Reading a nanobody interface one edit at a time

The target is a GreA/GreB family elongation factor from Bradyrhizobium, possibly a single domain of it. The binder is a nanobody, a single antibody domain that usually reaches its target through three loops, CDR1, CDR2 and CDR3. Residues are numbered sequentially along each chain.

Target sequence: MISDTTAWSSAVRLGCEVKFVEIGTSHLRRGRLVLPDETRTANCISVLSPIGTALLGLGPGQSIRWTERGRERSLAVLEVRASGVSPQT

Starting nanobody sequence: QVQLQESGGGLVQAGGSLKLSCTASGLTFTIQHLGWFRQIARKKREFVASISIRTGRTNYLDSVKGRFIISRDDAKNTLYLQMNSLKPEDTAVYYCAAIEDNEGNPLLYGEIYWGQGTQVTVSS

The target site is mostly strand. It offers greasy side chains (Val21, Leu28, Leu78), basic ones (Lys19, Arg29, Arg30) and acids (Glu72, Glu79), with Trp8, Ala42, Asn43 and Pro60 on nearby loops. Nothing here is measured: structures are computed, and each edit's effect is inferred from how favorably a structure prediction model rates the interface. The model cannot place the starting nanobody with confidence, so its contacts are unknown. Each variant is built on the running best, which at first is this start.

What happens if serine 50 in CDR2 becomes lysine while aspartate 101 in CDR3 becomes valine? One edit adds a positive charge and the other removes a negative one. The pair is predicted to diminish binding, and neither edit is kept. The variant has no reliable placement either, so the contacts cannot say which edit matters.

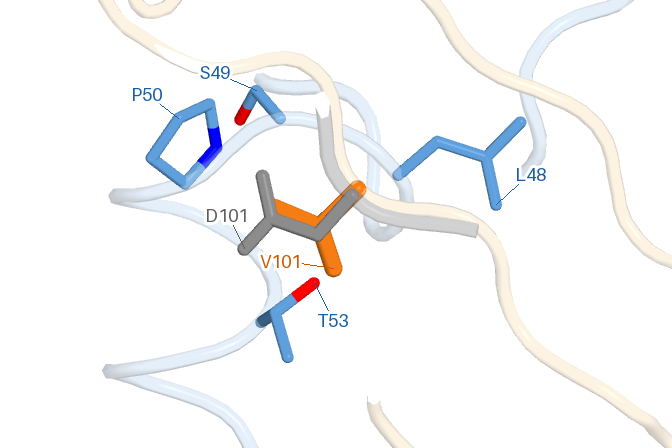
Aspartate 101 to valine, old side chain gray and new one orange, near the target's Leu48, Ser49, Pro50 and Thr53 in blue, with the earlier binder laid onto the new pose. Each close-up shows one of several predicted models, with close polar atoms joined by dashes; the description keeps to bonds found in a majority of the models.

Would CDR1 do better with histidine 33 to asparagine, trading an aromatic ring for a small polar amide? The modelled interface deteriorates, and histidine stays. With no dependable pose before or after, the cause remains open.

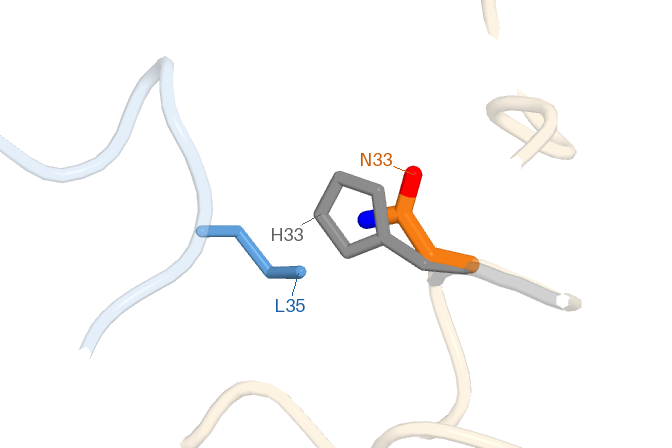
Histidine 33 to asparagine near the target's Leu35, with the earlier binder laid onto the new pose.

In CDR3, how would glutamate 103 to tyrosine fare together with proline 106 to aspartate? The first edit swaps an acid for an aromatic; the second swaps a rigid residue for an acid. Together they are predicted to be damaging, and both are dropped. No trustworthy contacts separate their effects.

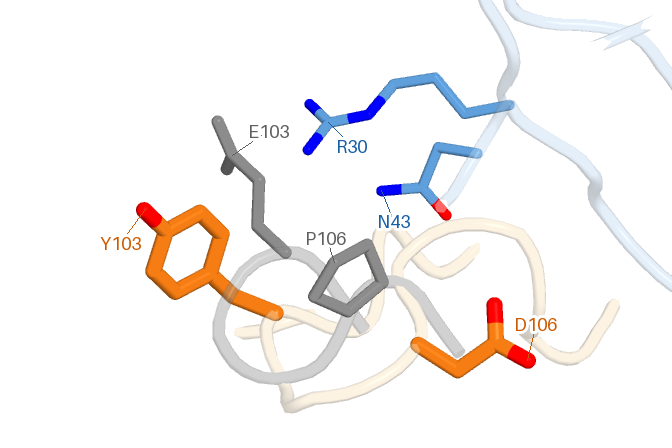
Glutamate 103 to tyrosine and proline 106 to aspartate near the target's Arg30 and Asn43.

Can CDR3 take aspartate 101 to histidine along with isoleucine 112 to valine? The first loses a negative charge, while the second merely trims a greasy side chain. This variant, too, is predicted to bind less well than the running best, which is unchanged. Neither edit can be blamed alone, and the uncertain pose offers no explanation.

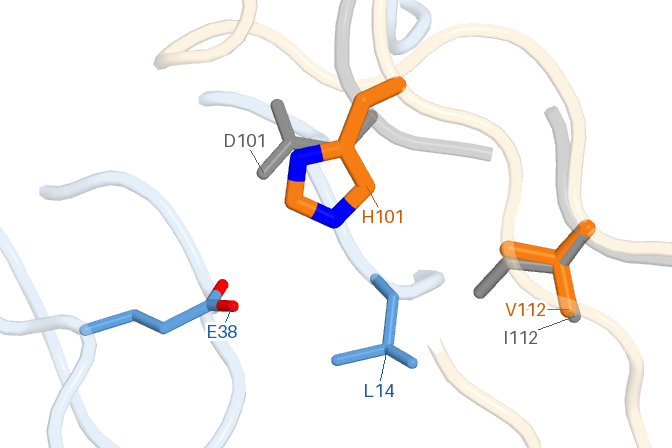
Aspartate 101 to histidine and isoleucine 112 to valine near the target's Leu14 and Glu38, with the earlier binder laid onto the new pose.

What about glutamate 103 to tryptophan, a single edit that puts a large aromatic where CDR3 had an acid? The modelled interface deteriorates again, so glutamate remains. Any reason would be a guess while the placement is unsure.

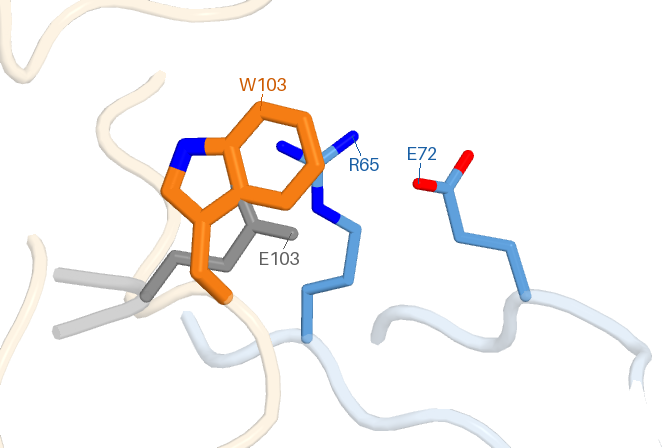
Glutamate 103 to tryptophan near the target's Arg65 and Glu72, with the earlier binder laid onto the new pose.

Could CDR2 gain from asparagine 59 to leucine, replacing a polar side chain with a greasy one of similar size? It is predicted to diminish binding and is not carried forward. No confident contacts account for this.

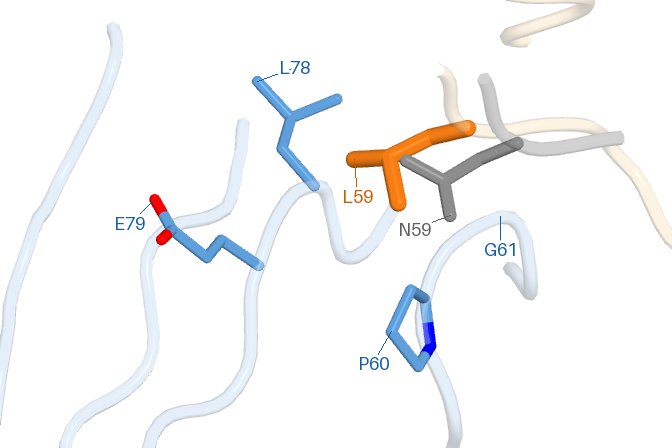
Asparagine 59 to leucine near the target's Pro60, Gly61, Leu78 and Glu79.

Back in CDR1, does histidine 33 to threonine, a small branched side chain, suit the site? It is predicted to be damaging, and histidine is kept. The variant lacks a firm pose, but asparagine, also small and polar, fared poorly here too.

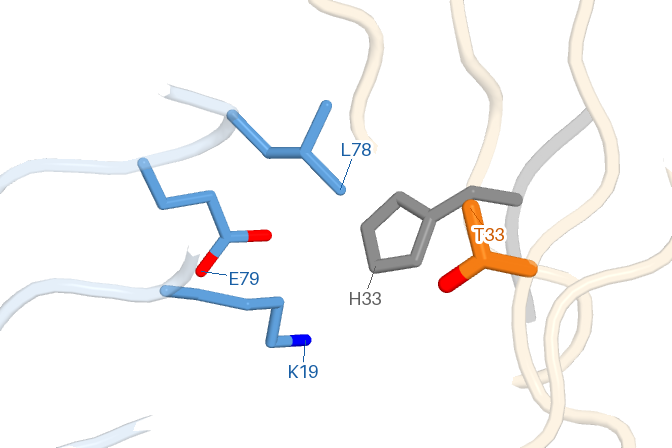
Histidine 33 to threonine near the target's Lys19, Leu78 and Glu79.

Suppose histidine 33 becomes phenylalanine, keeping a ring but making it greasy, while asparagine 105 in CDR3 becomes serine. Does the pair help? It is predicted to boost binding, and both edits join the running best. The model now settles on a pose in which Phe33 lies against the target's Lys19, Leu28, Leu78 and Glu79, while Ser105 makes no steady contact. A greasy ring plausibly suits the two leucines, though the pair was never split.

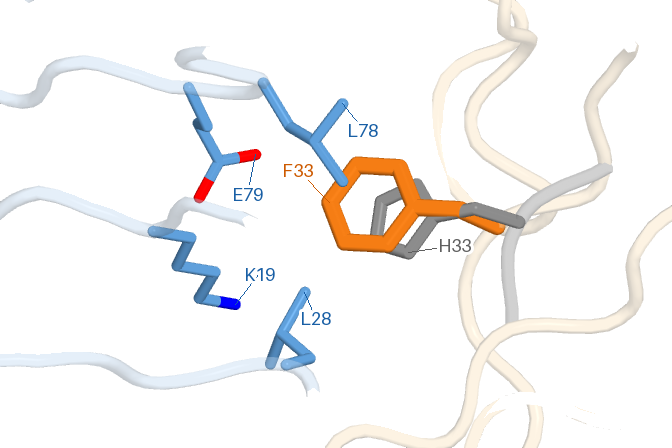
Histidine 33 to phenylalanine near the target's Lys19, Leu28, Leu78 and Glu79.

With contacts now readable, what does isoleucine 112 to glycine do? Ile112, in CDR3, packs against the target's Val21, Ser26 and His27, and its backbone hydrogen-bonds with that of Ser26. The modelled interface deteriorates sharply, the confident pose disappears, and isoleucine stays. Glycine has no side chain to fill the greasy contact, which is probably part of the loss.

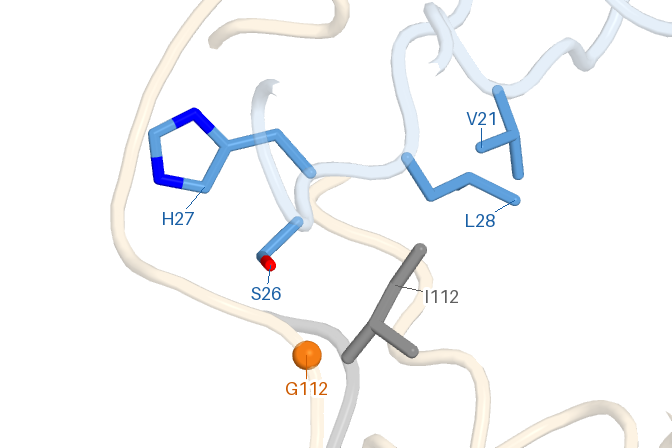
Isoleucine 112 to glycine near the target's Val21, Ser26, His27 and Leu28, with the variant laid onto the earlier design's pose.

Ile99, also in CDR3, rests on the target's Leu28 and Leu78. Can isoleucine 99 to asparagine be accommodated there? It is predicted to be severely damaging, again with no confident pose, and is rejected. A polar amide is likely a poor partner for two leucines.

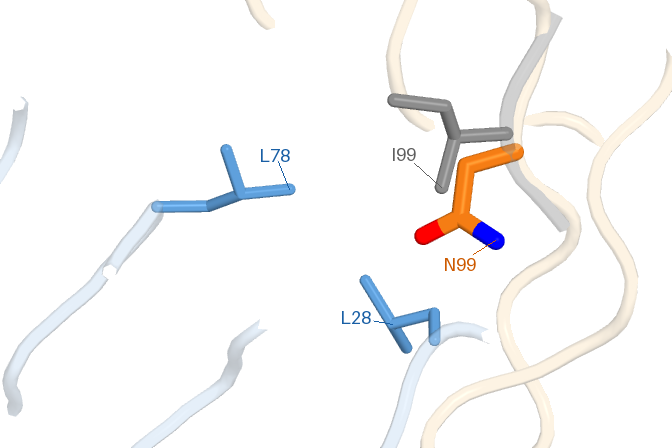
Isoleucine 99 to asparagine near the target's Leu28 and Leu78, with the variant laid onto the earlier design's pose.

Leu107 in CDR3 has no steady contact with the target. Does leucine 107 to isoleucine, a mere change of branching, make any difference? It is predicted to be advantageous, and isoleucine enters the running best. The backbone of residue 107 now hydrogen-bonds to the target's Arg30, and the binder's Glu103 gains a salt bridge with Arg81. The side chain itself touches nothing, so its benefit may be indirect.

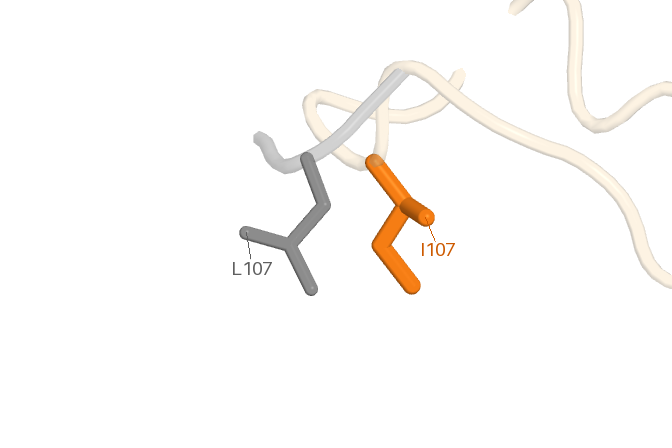
Leucine 107 to isoleucine, with no target residue close enough to be drawn.

Is any sizeable greasy side chain enough at position 33? Phenylalanine 33 to methionine tests this where the ring meets Lys19, Leu28, Leu78 and Glu79. The variant is predicted to bind far less well, its pose is no longer confident, and phenylalanine stays. Methionine is greasy but has no ring, which suggests that the flat aromatic face matters.

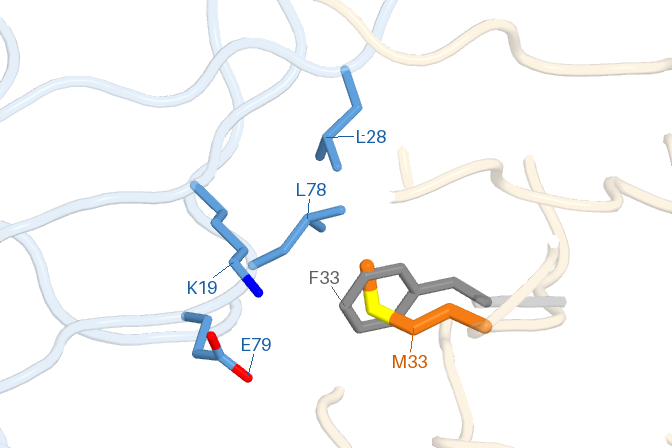
Phenylalanine 33 to methionine near the target's Lys19, Leu28, Leu78 and Glu79.

In CDR2, Arg57 lies against the target's Trp8. What if arginine 57 becomes valine? The modelled interface deteriorates, and arginine is retained. Val57 has no steady contact, and two gains elsewhere, a hydrogen bond from Gln32 to the target's Lys19 and packing of Asn59 on Gly61, do not make up for it. The shorter side chain probably cannot cover the tryptophan.

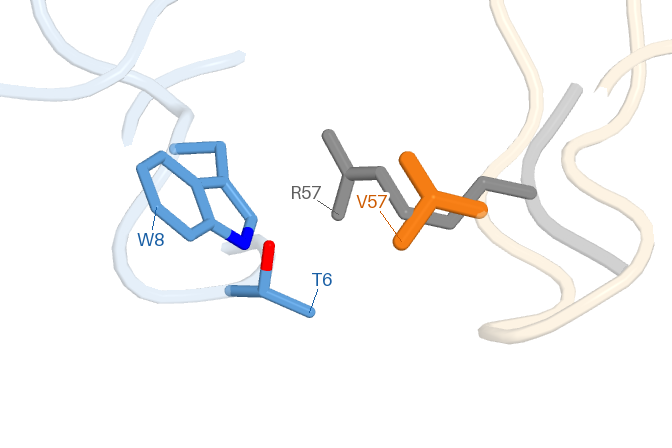
Arginine 57 to valine near the target's Thr6 and Trp8.

Leu108 in CDR3 packs on the target's Ala42 and Asn43 and shares a backbone-to-backbone hydrogen bond with Arg30. Would leucine 108 to proline upset this? On the contrary, it is predicted to boost binding and is carried forward. Pro108 keeps those contacts and also packs on Arg30. Gln32 gains a hydrogen bond to Lys19, while Tyr109 loses its packing on His27. Proline's rigidity may help hold the loop in shape.

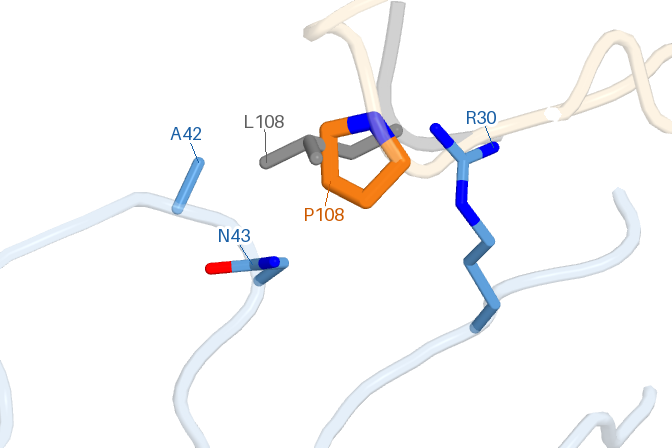
Leucine 108 to proline near the target's Arg30, Ala42 and Asn43.

Gly110 in CDR3 hydrogen-bonds, backbone to backbone, with the target's Leu28. Can glycine 110 to alanine, which adds a single methyl group, be tolerated? The predicted loss is large, the confident pose vanishes, and glycine stays. There may be no room for even a small side chain.

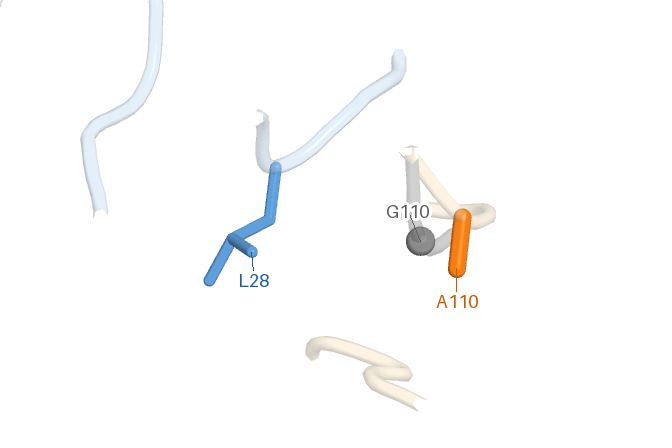
Glycine 110 to alanine near the target's Leu28.

How much is lost if phenylalanine 33 becomes alanine while aspartate 101 becomes glutamate? Phe33 has the contacts already described; Asp101 forms salt bridges with the target's Lys19 and Arg30 and packs on Leu28. The pair is predicted to be severely damaging, no confident pose remains, and neither edit is kept. Alanine removes the ring, while glutamate keeps the charge on a longer side chain, but their shares cannot be separated.

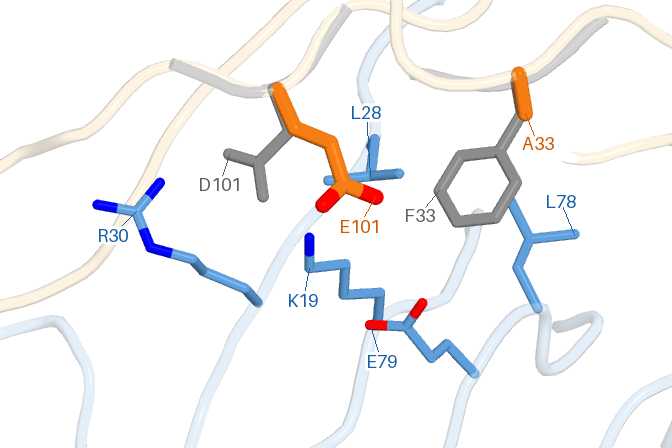
Phenylalanine 33 to alanine and aspartate 101 to glutamate near the target's Lys19, Leu28, Arg30, Leu78 and Glu79, with the variant laid onto the earlier design's pose.

Does glycine 110 to threonine, bulkier and polar, fare any differently from alanine, given the same backbone bond to Leu28? It does not: binding is predicted to fall steeply, and the pose is again lost. Glycine stays, and crowding is once more the likeliest reason.

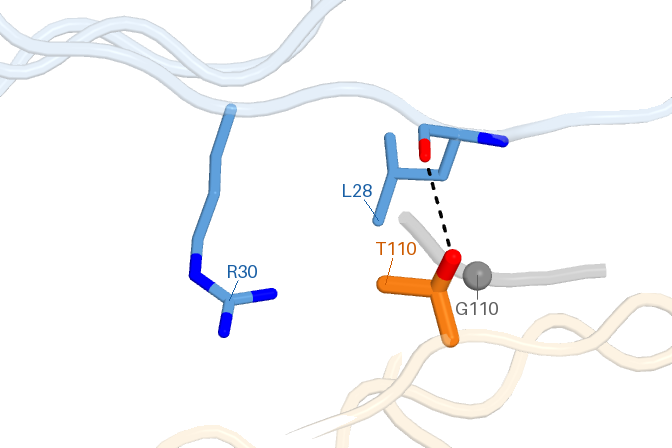
Glycine 110 to threonine near the target's Leu28 and Arg30.

Tyr109 in CDR3 packs on the target's Arg29 and hydrogen-bonds to it, while Ile112 holds Val21, Ser26 and His27. What do tyrosine 109 to isoleucine and isoleucine 112 to valine do together? The modelled interface improves, and both edits are adopted. Ile109 now packs on His27, and Val112 keeps every contact Ile112 had. Ile99 also reaches Val21, Trp114 packs on Ser26, and Glu103 no longer sits close to the like-charged Glu79, though Gln32 loses its bond to Lys19. The added greasy contact may contribute, but the edits arrived together.

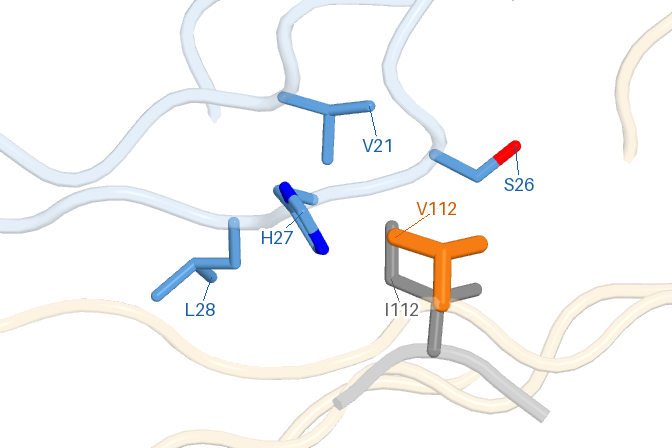
Isoleucine 112 to valine near the target's Val21, Ser26, His27 and Leu28.

Phe29 in CDR1 has no steady contact with the target. Does phenylalanine 29 to serine matter? It is predicted to be tolerated, with binding essentially unchanged, and the running best keeps phenylalanine. Ser29 makes no steady contact either, which fits the flat result.

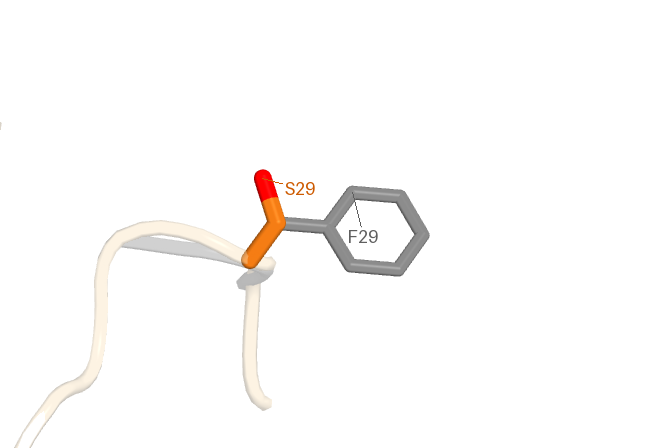
Phenylalanine 29 to serine, with no target residue close enough to be drawn.

The overall best therefore carries phenylalanine 33, serine 105, isoleucine 107, proline 108, isoleucine 109 and valine 112. It is predicted to bind far better than the start, with a confidently modelled interface.

Final nanobody sequence: QVQLQESGGGLVQAGGSLKLSCTASGLTFTIQFLGWFRQIARKKREFVASISIRTGRTNYLDSVKGRFIISRDDAKNTLYLQMNSLKPEDTAVYYCAAIEDNEGSPIPIGEVYWGQGTQVTVSS

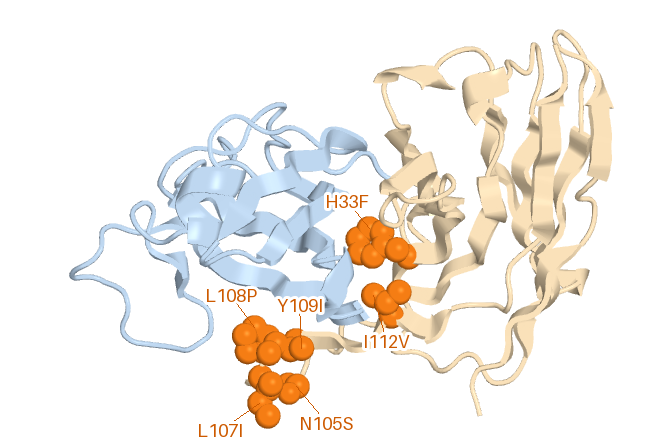
The whole final complex, target pale blue and binder pale orange, with the side chains that differ from the start as orange spheres.

What does this target want from a binder? The predictions favor a greasy aromatic at position 33, against Leu28 and Leu78; asparagine, threonine and methionine all fell short. They favor isoleucine at 99, and isoleucine or valine at 112, near Val21; asparagine at 99 and glycine at 112 were heavily penalized. Position 110 favors glycine, since both alanine and threonine cost a great deal.

Near the basic Lys19 and Arg30, acids look best at 101 and 103. Every replacement tried there did worse, although those at 101 always came with a second edit. Proline at 108 and arginine at 57, against Trp8, are each supported by a single edit, as is isoleucine at 107, for less obvious reasons. Isoleucine at 109 and serine at 105 were tested only in pairs, so their own value is uncertain. In the framework, Phe37 and Phe47 cover greasy target residues and Lys44 lies against Glu72, but none of these was varied.

The predictions advise against small or polar side chains facing the leucines, any side chain at 110, and the loss of the acids beside the basic patch. Whether the final design truly binds remains unknown.